# Side-chain replacements in a nanobody against ComK

The target is the competence protein ComK from Bacillaceae.

Target sequence: MRERENPITMNTMAIYPAYHERYQSVILNQTGDHVFSKRSVKDLLDDVCMRNGASYDGRVKAVKHVLPYFRKTPVIISEDPYILAFPTMSPQHYECTWLFCSHIENFTHSNGKTFVHFKNGSMLEVSCSVRVLRTQMERASATLTYFSSYDADLPPSIEKMPGPAIYSSMLPFNPEDPPPIQI

Starting nanobody (VHH), numbered sequentially along the chain: QVQLQESGGGLVQAGGSLRLSCAASGRTDSIVAMGWFRQAPGKEREFVAAVNLKIGFFYYADSVKGRFTISRDNAKNTVFLQMNSLKPEDTAVYYCAGADEFESITIEEEYDYWGKGTQVTVSS

A model of the two together, with the target as the first chain:
């Protein structure tokens, strides 16, 4: 693994902790490649977040400050291009998987197992329920919408348009999309 | 010390279905991925589908997406390939493969164990 280059890219579909004597994390790419890293999931996320203008912790604090997503908080990693991710459970949990929203097609449950279906036709078994996954997608969408709408209230909002397509197929919030902002 | 045995090949009409099985035996605890490759006459062996057994990740070649499904049993000793909507172009010897470690699930050179193959023939 090249240490100077962060392996999180536009190809990244998921990141999860590795329980391996040499590696701490695995990055799952839409190409079918598994990129093993000696760095932890948090260290990789923090590095890519910092390369894009703010630390992981700073991005989590910003979301918690304006939206009621205090656990399993979604994170906007990059705004140009947009990279949006959410954890399947507490980030400290050994089964926690970080999923990258732009690659997600759908979620299913079959034979007692929950699957994430990616747009490239691959799928990944996860340890949380379909309901949790749908909630996390809705929260991630609301997070992106909030921060995009906030910027749109300021000149010059046009610079925000080149990002990847927003996740329009995600289920709506209950009750509203996005949640009202209490400023 | 790992042996892979394919079964379920045969002759089928176009549009039909077949289910291939691959049973792993021996010291199988080290196997982290299992997959299917195929070789048509006069062509190079190509990737079909695979599963990362440790995390439950399922990946398919573009040519078989939506038609083929790879699955595994609860003990993770057997993988299956359900092949639906078969075409004459699917005619090939199908090989089961297993890996103790890998970086790319699609690269045949990363697979350590290979079955002898089973013939699948799709008639028009």

All structures and outcomes below are computed predictions, and none has been confirmed by experiment.

## F57E + E103D

F57E + E103D ranks far worse than the starting design, and the variant cannot be placed reliably on the target. In the starting complex, binder F57 in CDR2 rests against target M13, L28, H34, S122 and L124. Binder E103 in CDR3 forms a backbone-to-backbone hydrogen bond with target H34 and lies against F36. Burying a carboxylate in the largely nonpolar site of F57 is a plausible cause of the decline, although the shorter side chain at 103 is not tested separately.

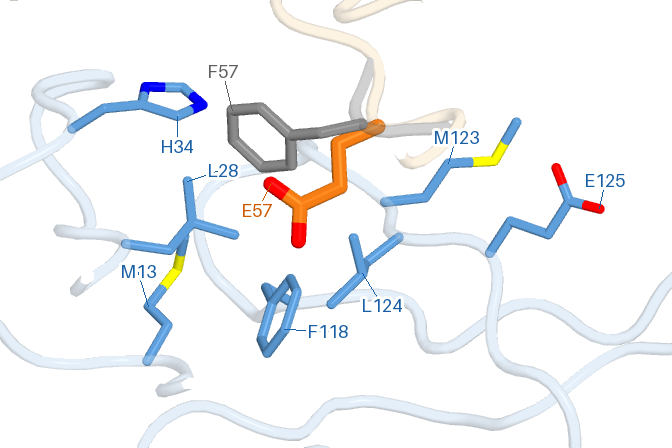
F57E, laid onto the earlier design's pose, near target M13, L28, H34 and L124, with the old side chain gray, the new one orange and target residues blue. These views use one predicted model apiece and draw its polar contacts as dashes; some don't hold up in repeat predictions, and the text doesn't count them.

## D29F

D29F is predicted to leave binding about the same. Neither aspartate nor phenylalanine at this CDR1 position makes a persistent contact with ComK, which probably explains why so large a change in chemistry matters so little. The starting design remains the running best.

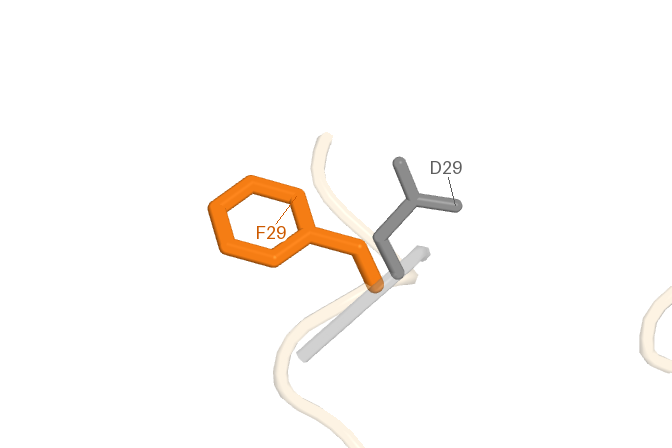
D29F, with no target residue close enough to be drawn.

## N52S + I55L

The N52S + I55L variant is expected to be a much weaker binder and is set aside. Binder N52 originally hydrogen-bonds to target H34, while I55 sits against target Y16 and L124; the variant yields no dependable arrangement for comparison. Serine may be too short to reach H34, and leucine branches differently from isoleucine and may fit less well. Either of these CDR2 replacements could be responsible.

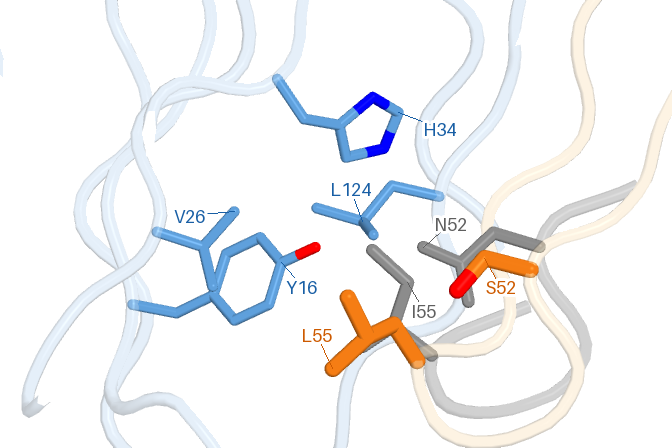
N52S + I55L near target Y16, V26, H34 and L124.

## F57Y + E103Q

F57Y + E103Q is predicted to weaken binding greatly, leaving the position of the nanobody uncertain. Tyrosine preserves the ring of binder F57 but adds a hydroxyl, which may lack room or a polar partner among target M13, L28 and L124. Glutamine removes the charge of binder E103 and could in principle keep its backbone bond to target H34. Position 57 is therefore the likelier cause, though this is an inference. The starting design stays in place.

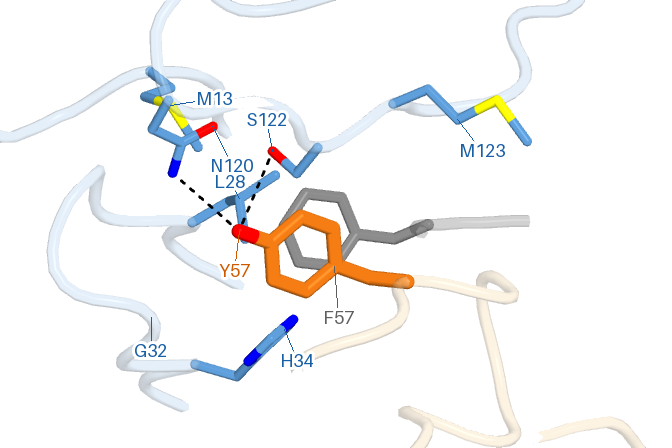
F57Y near target M13, L28, H34 and S122.

## G56N

G56N ranks better than the starting design and becomes the running best. Binder G56 engages target E125, a strand residue, only through a backbone-to-backbone hydrogen bond. Asparagine keeps that bond, lies against E125 and adds another hydrogen bond to it. A neutral amide suits an acidic neighbor because it can donate hydrogen bonds without bringing a negative charge.

Framework residue R72 of the binder also loses its salt bridge with target E125, along with its close approach to the like-charged K113. The gain may reflect both the new contacts and this rearrangement.

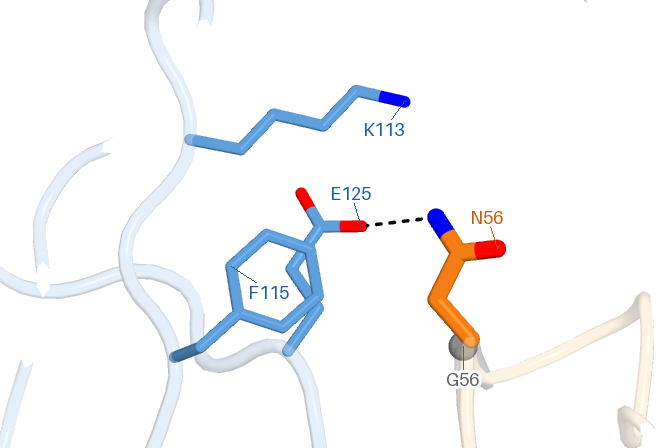
G56N beside target K113, F115 and E125.

## Y59N + I105L

Adding Y59N + I105L gives a variant expected to be a much weaker binder than the running best, with no well-defined placement on ComK. Binder Y59 in CDR2 hydrogen-bonds to the backbone of target Q30 and T31 and covers T31, G32 and S122. Binder I105 in CDR3 also rests on G32. Asparagine is much shorter than tyrosine and probably cannot supply the same reach or surface, but this pair alone does not separate the two replacements. Neither is kept from this variant.

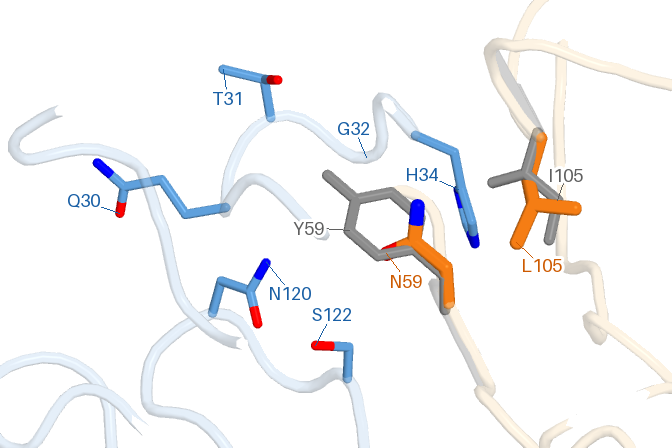
Y59N + I105L near target Q30, T31, G32, H34 and S122.

## N56D

N56D on its own ranks far worse, and no reliable complex emerges. Aspartate is nearly the same size as binder N56, but it replaces a hydrogen-bond donor with a negative charge beside target E125. Repulsion between the carboxylates and loss of the amide's hydrogen bond are the likely explanation. The running best keeps N56.

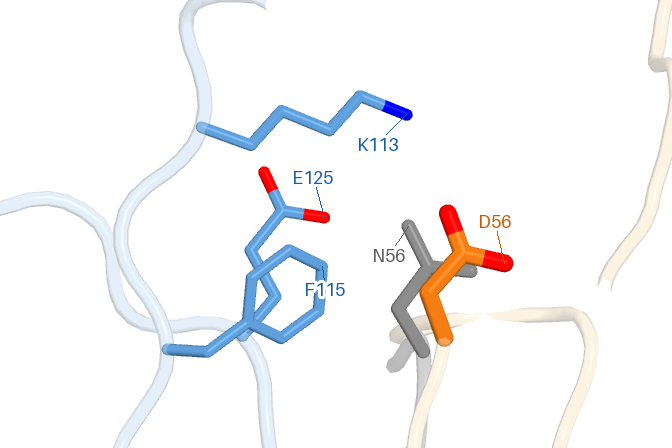
N56D, laid onto the earlier design's pose, beside target K113, F115 and E125.

## F57N + S104P

With F57N + S104P, binding is predicted to weaken sharply, and the bound arrangement is again unresolved. Asparagine offers a small polar group where binder F57 spreads across target M13, L28 and L124. In CDR3, proline removes the hydroxyl and backbone NH of binder S104, which hydrogen-bonds to target D33, and it also constrains the loop. Both replacements could be costly, and both are discarded.

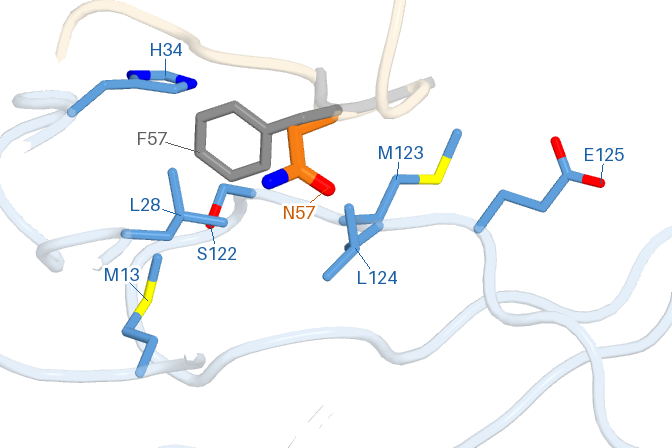
F57N, laid onto the earlier design's pose, near target M13, L28, H34 and L124.

## F102Y + I105V

The CDR3 pair F102Y + I105V ranks far worse than the running best, which still carries only G56N. Binder F102 lies against target H34, and I105 against G32. The replacements add a hydroxyl to the first and shorten the second by a carbon. The variant has no trustworthy placement, and the earlier contacts do not explain why such modest changes cost so much.

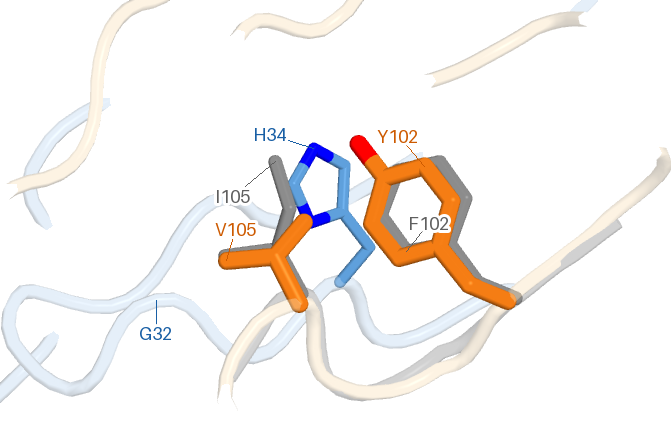
F102Y + I105V, laid onto the earlier design's pose, near target G32 and H34.

## F57L + F58H

F57L + F58H is expected to produce a much weaker binder, with no convincing fit to the target, and is not retained. Leucine keeps binder position 57 nonpolar but lacks the broad, flat ring. Binder F58 contacts target F115 and M123 and pairs its backbone with M123, and histidine is a smaller, more polar partner for those side chains. Every variant that alters F57 ranks far worse, which suggests that phenylalanine fits this site closely, although each also carries a second replacement.

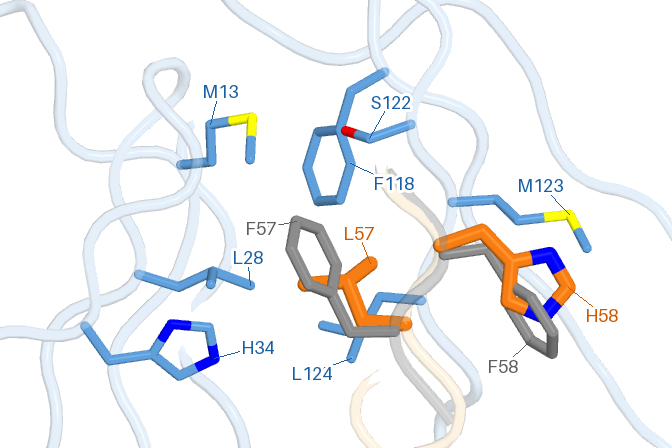
F57L + F58H, laid onto the earlier design's pose, near target M13, L28, M123 and L124.

## E103R + I105L

E103R + I105L is predicted to strengthen binding, and both replacements join G56N in the running best. Binder R103 retains the backbone-to-backbone hydrogen bond with target H34 but gives up the contact that glutamate made with F36. Whereas I105 simply rests on target G32, L105 forms a backbone-to-backbone hydrogen bond with it and lies against H34.

CDR3 thus pairs more fully with the target strand running from G32 to H34, a plausible source of the gain, though neither replacement is isolated. Arginine forms no salt bridge that would point to a benefit from the charge reversal. Because leucine is accommodated here, Y59N looks the more likely liability in Y59N + I105L.

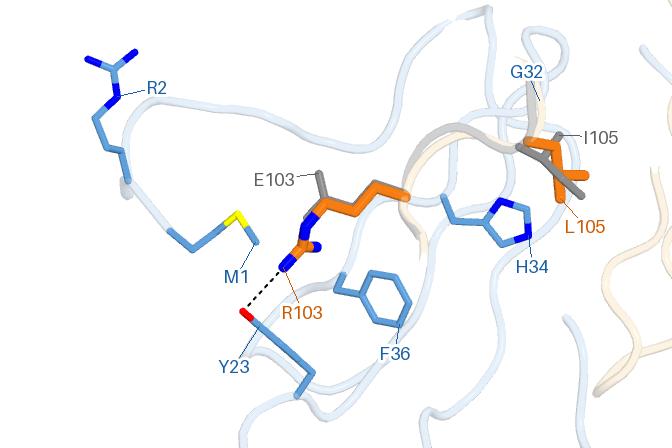
E103R + I105L near target Y23, G32, H34 and F36.

## I55K + N56D

I55K + N56D ranks far worse than the running best and is dropped, despite several new contacts. Binder K55 still lies along target Y16 and L124 and adds a hydrogen bond to T97, while framework K65 regains contact with target N120. Binder D56 keeps the backbone pairing with target E125 and forms a salt bridge with K113. However, it loses the additional hydrogen bond to E125 and places a like charge close to it.

Together with N56D alone, this suggests that the salt bridge does not compensate for an acid next to E125. A charged lysine beside Y16 and L124 may add its own cost.

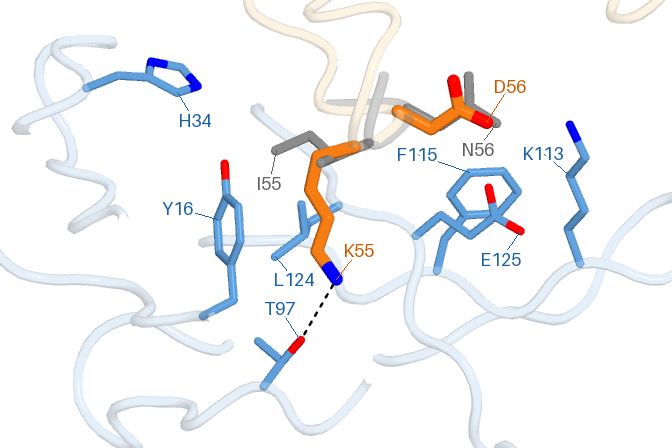
I55K + N56D near target Y16, T97, K113, L124 and E125.

## F58Y + F102L

The F58Y + F102L variant is expected to be a weaker binder, so the running best is unchanged. Binder Y58 reproduces the contacts of phenylalanine with target F115 and M123, including the backbone pairing. Binder L102 loses the ring's contact with target H34 and only grazes F36. This loss of CDR3 surface, with nothing to offset it, may explain the decline, but a penalty from the hydroxyl at 58 cannot be excluded.

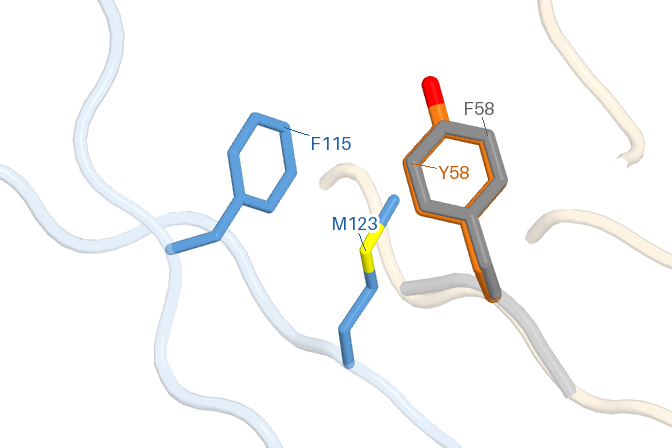
F58Y beside target F115 and M123.

## N52L

N52L is predicted to weaken binding substantially. Leucine cannot form the hydrogen bond that binder N52 makes to target H34, and it merely brushes L28. Elsewhere, binder F58 loses contact with target F115, while binder E101 gains a salt bridge with target R22. This single replacement, consistent with N52S + I55L, suggests that the site needs a polar group with the reach of asparagine. N52 is retained.

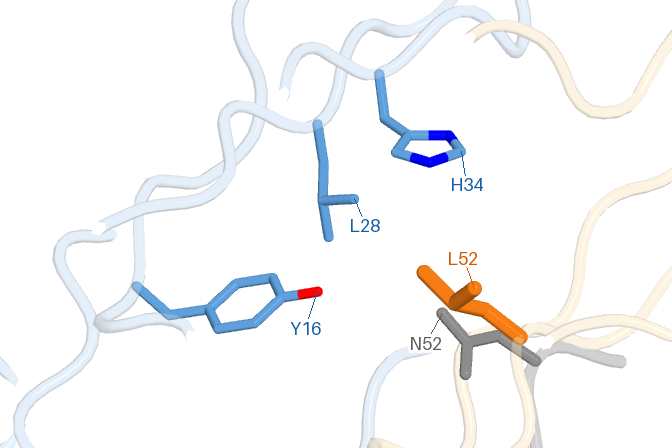
N52L near target Y16, L28 and H34.

## E101F + F102I

E101F + F102I ranks better, and the variant becomes the running best. Binder E101 has no lasting contact with ComK, whereas F101 settles against target F36. Binder I102 makes only light contact with H34 and F36, giving up the fuller contact of F102 with H34. The backbone of binder R103 also gains a further hydrogen bond to target H34.

The new aromatic contact and closer backbone engagement may outweigh the loss of the ring at 102, compensation that F58Y + F102L lacks. The contribution of each replacement remains unresolved.

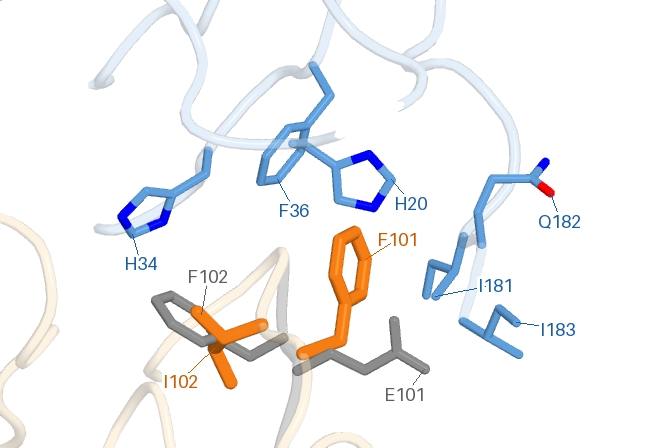
E101F + F102I near target H20, H34 and F36.

## The resulting design

The best design overall carries G56N + E101F + F102I + E103R + I105L. It ranks far better than the starting nanobody, and its interface is predicted with confidence.

Final sequence: QVQLQESGGGLVQAGGSLRLSCAASGRTDSIVAMGWFRQAPGKEREFVAAVNLKINFFYYADSVKGRFTISRDNAKNTVFLQMNSLKPEDTAVYYCAGADFIRSLTIEEEYDYWGKGTQVTVSS

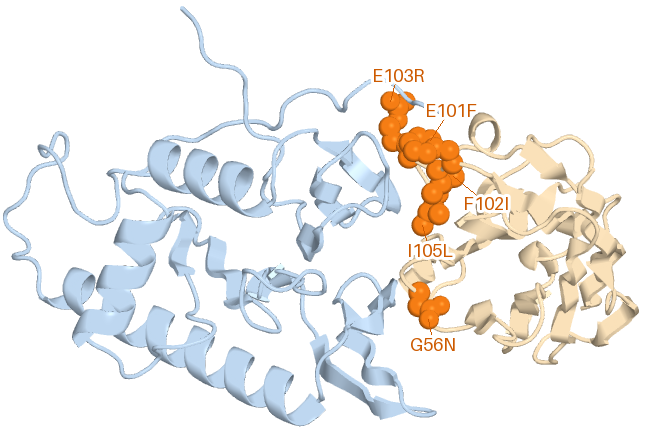
The whole final complex, with the target pale blue, the binder pale orange and the side chains that differ from the start as orange spheres.

## What the predictions favor against ComK

The predictions favor a binder that pairs its backbone with two target strands: M123 and E125 through CDR2 positions 58 and 56, and G32 and H34 through CDR3 positions 105 and 103.

In CDR2, the clearest preferences, each supported by a single replacement, are for asparagine at 52, bonding to target H34, and at 56, bonding to E125. The favored nonpolar surface comprises binder I55 against target Y16 and L124, F57 against M13, L28 and L124, and F58 against F115 and M123. Binder Y59 supplies a long aromatic side chain that reaches the backbone of target Q30 and T31.

In CDR3, the favored combination places an aromatic ring at 101 against target F36, a hydrogen-bonding serine at 104 beside D33, and leucine at 105 against H34. It accommodates isoleucine at 102 and arginine at 103, with no clear role for either side chain.

The predictions disfavor an acid at binder position 56 and leucine at 52. On the less direct evidence of paired replacements, they also argue against altering F57, shortening Y59 or removing the ring at 102 without compensating contacts. New surface away from the target, as at binder position 29, brings no predicted gain.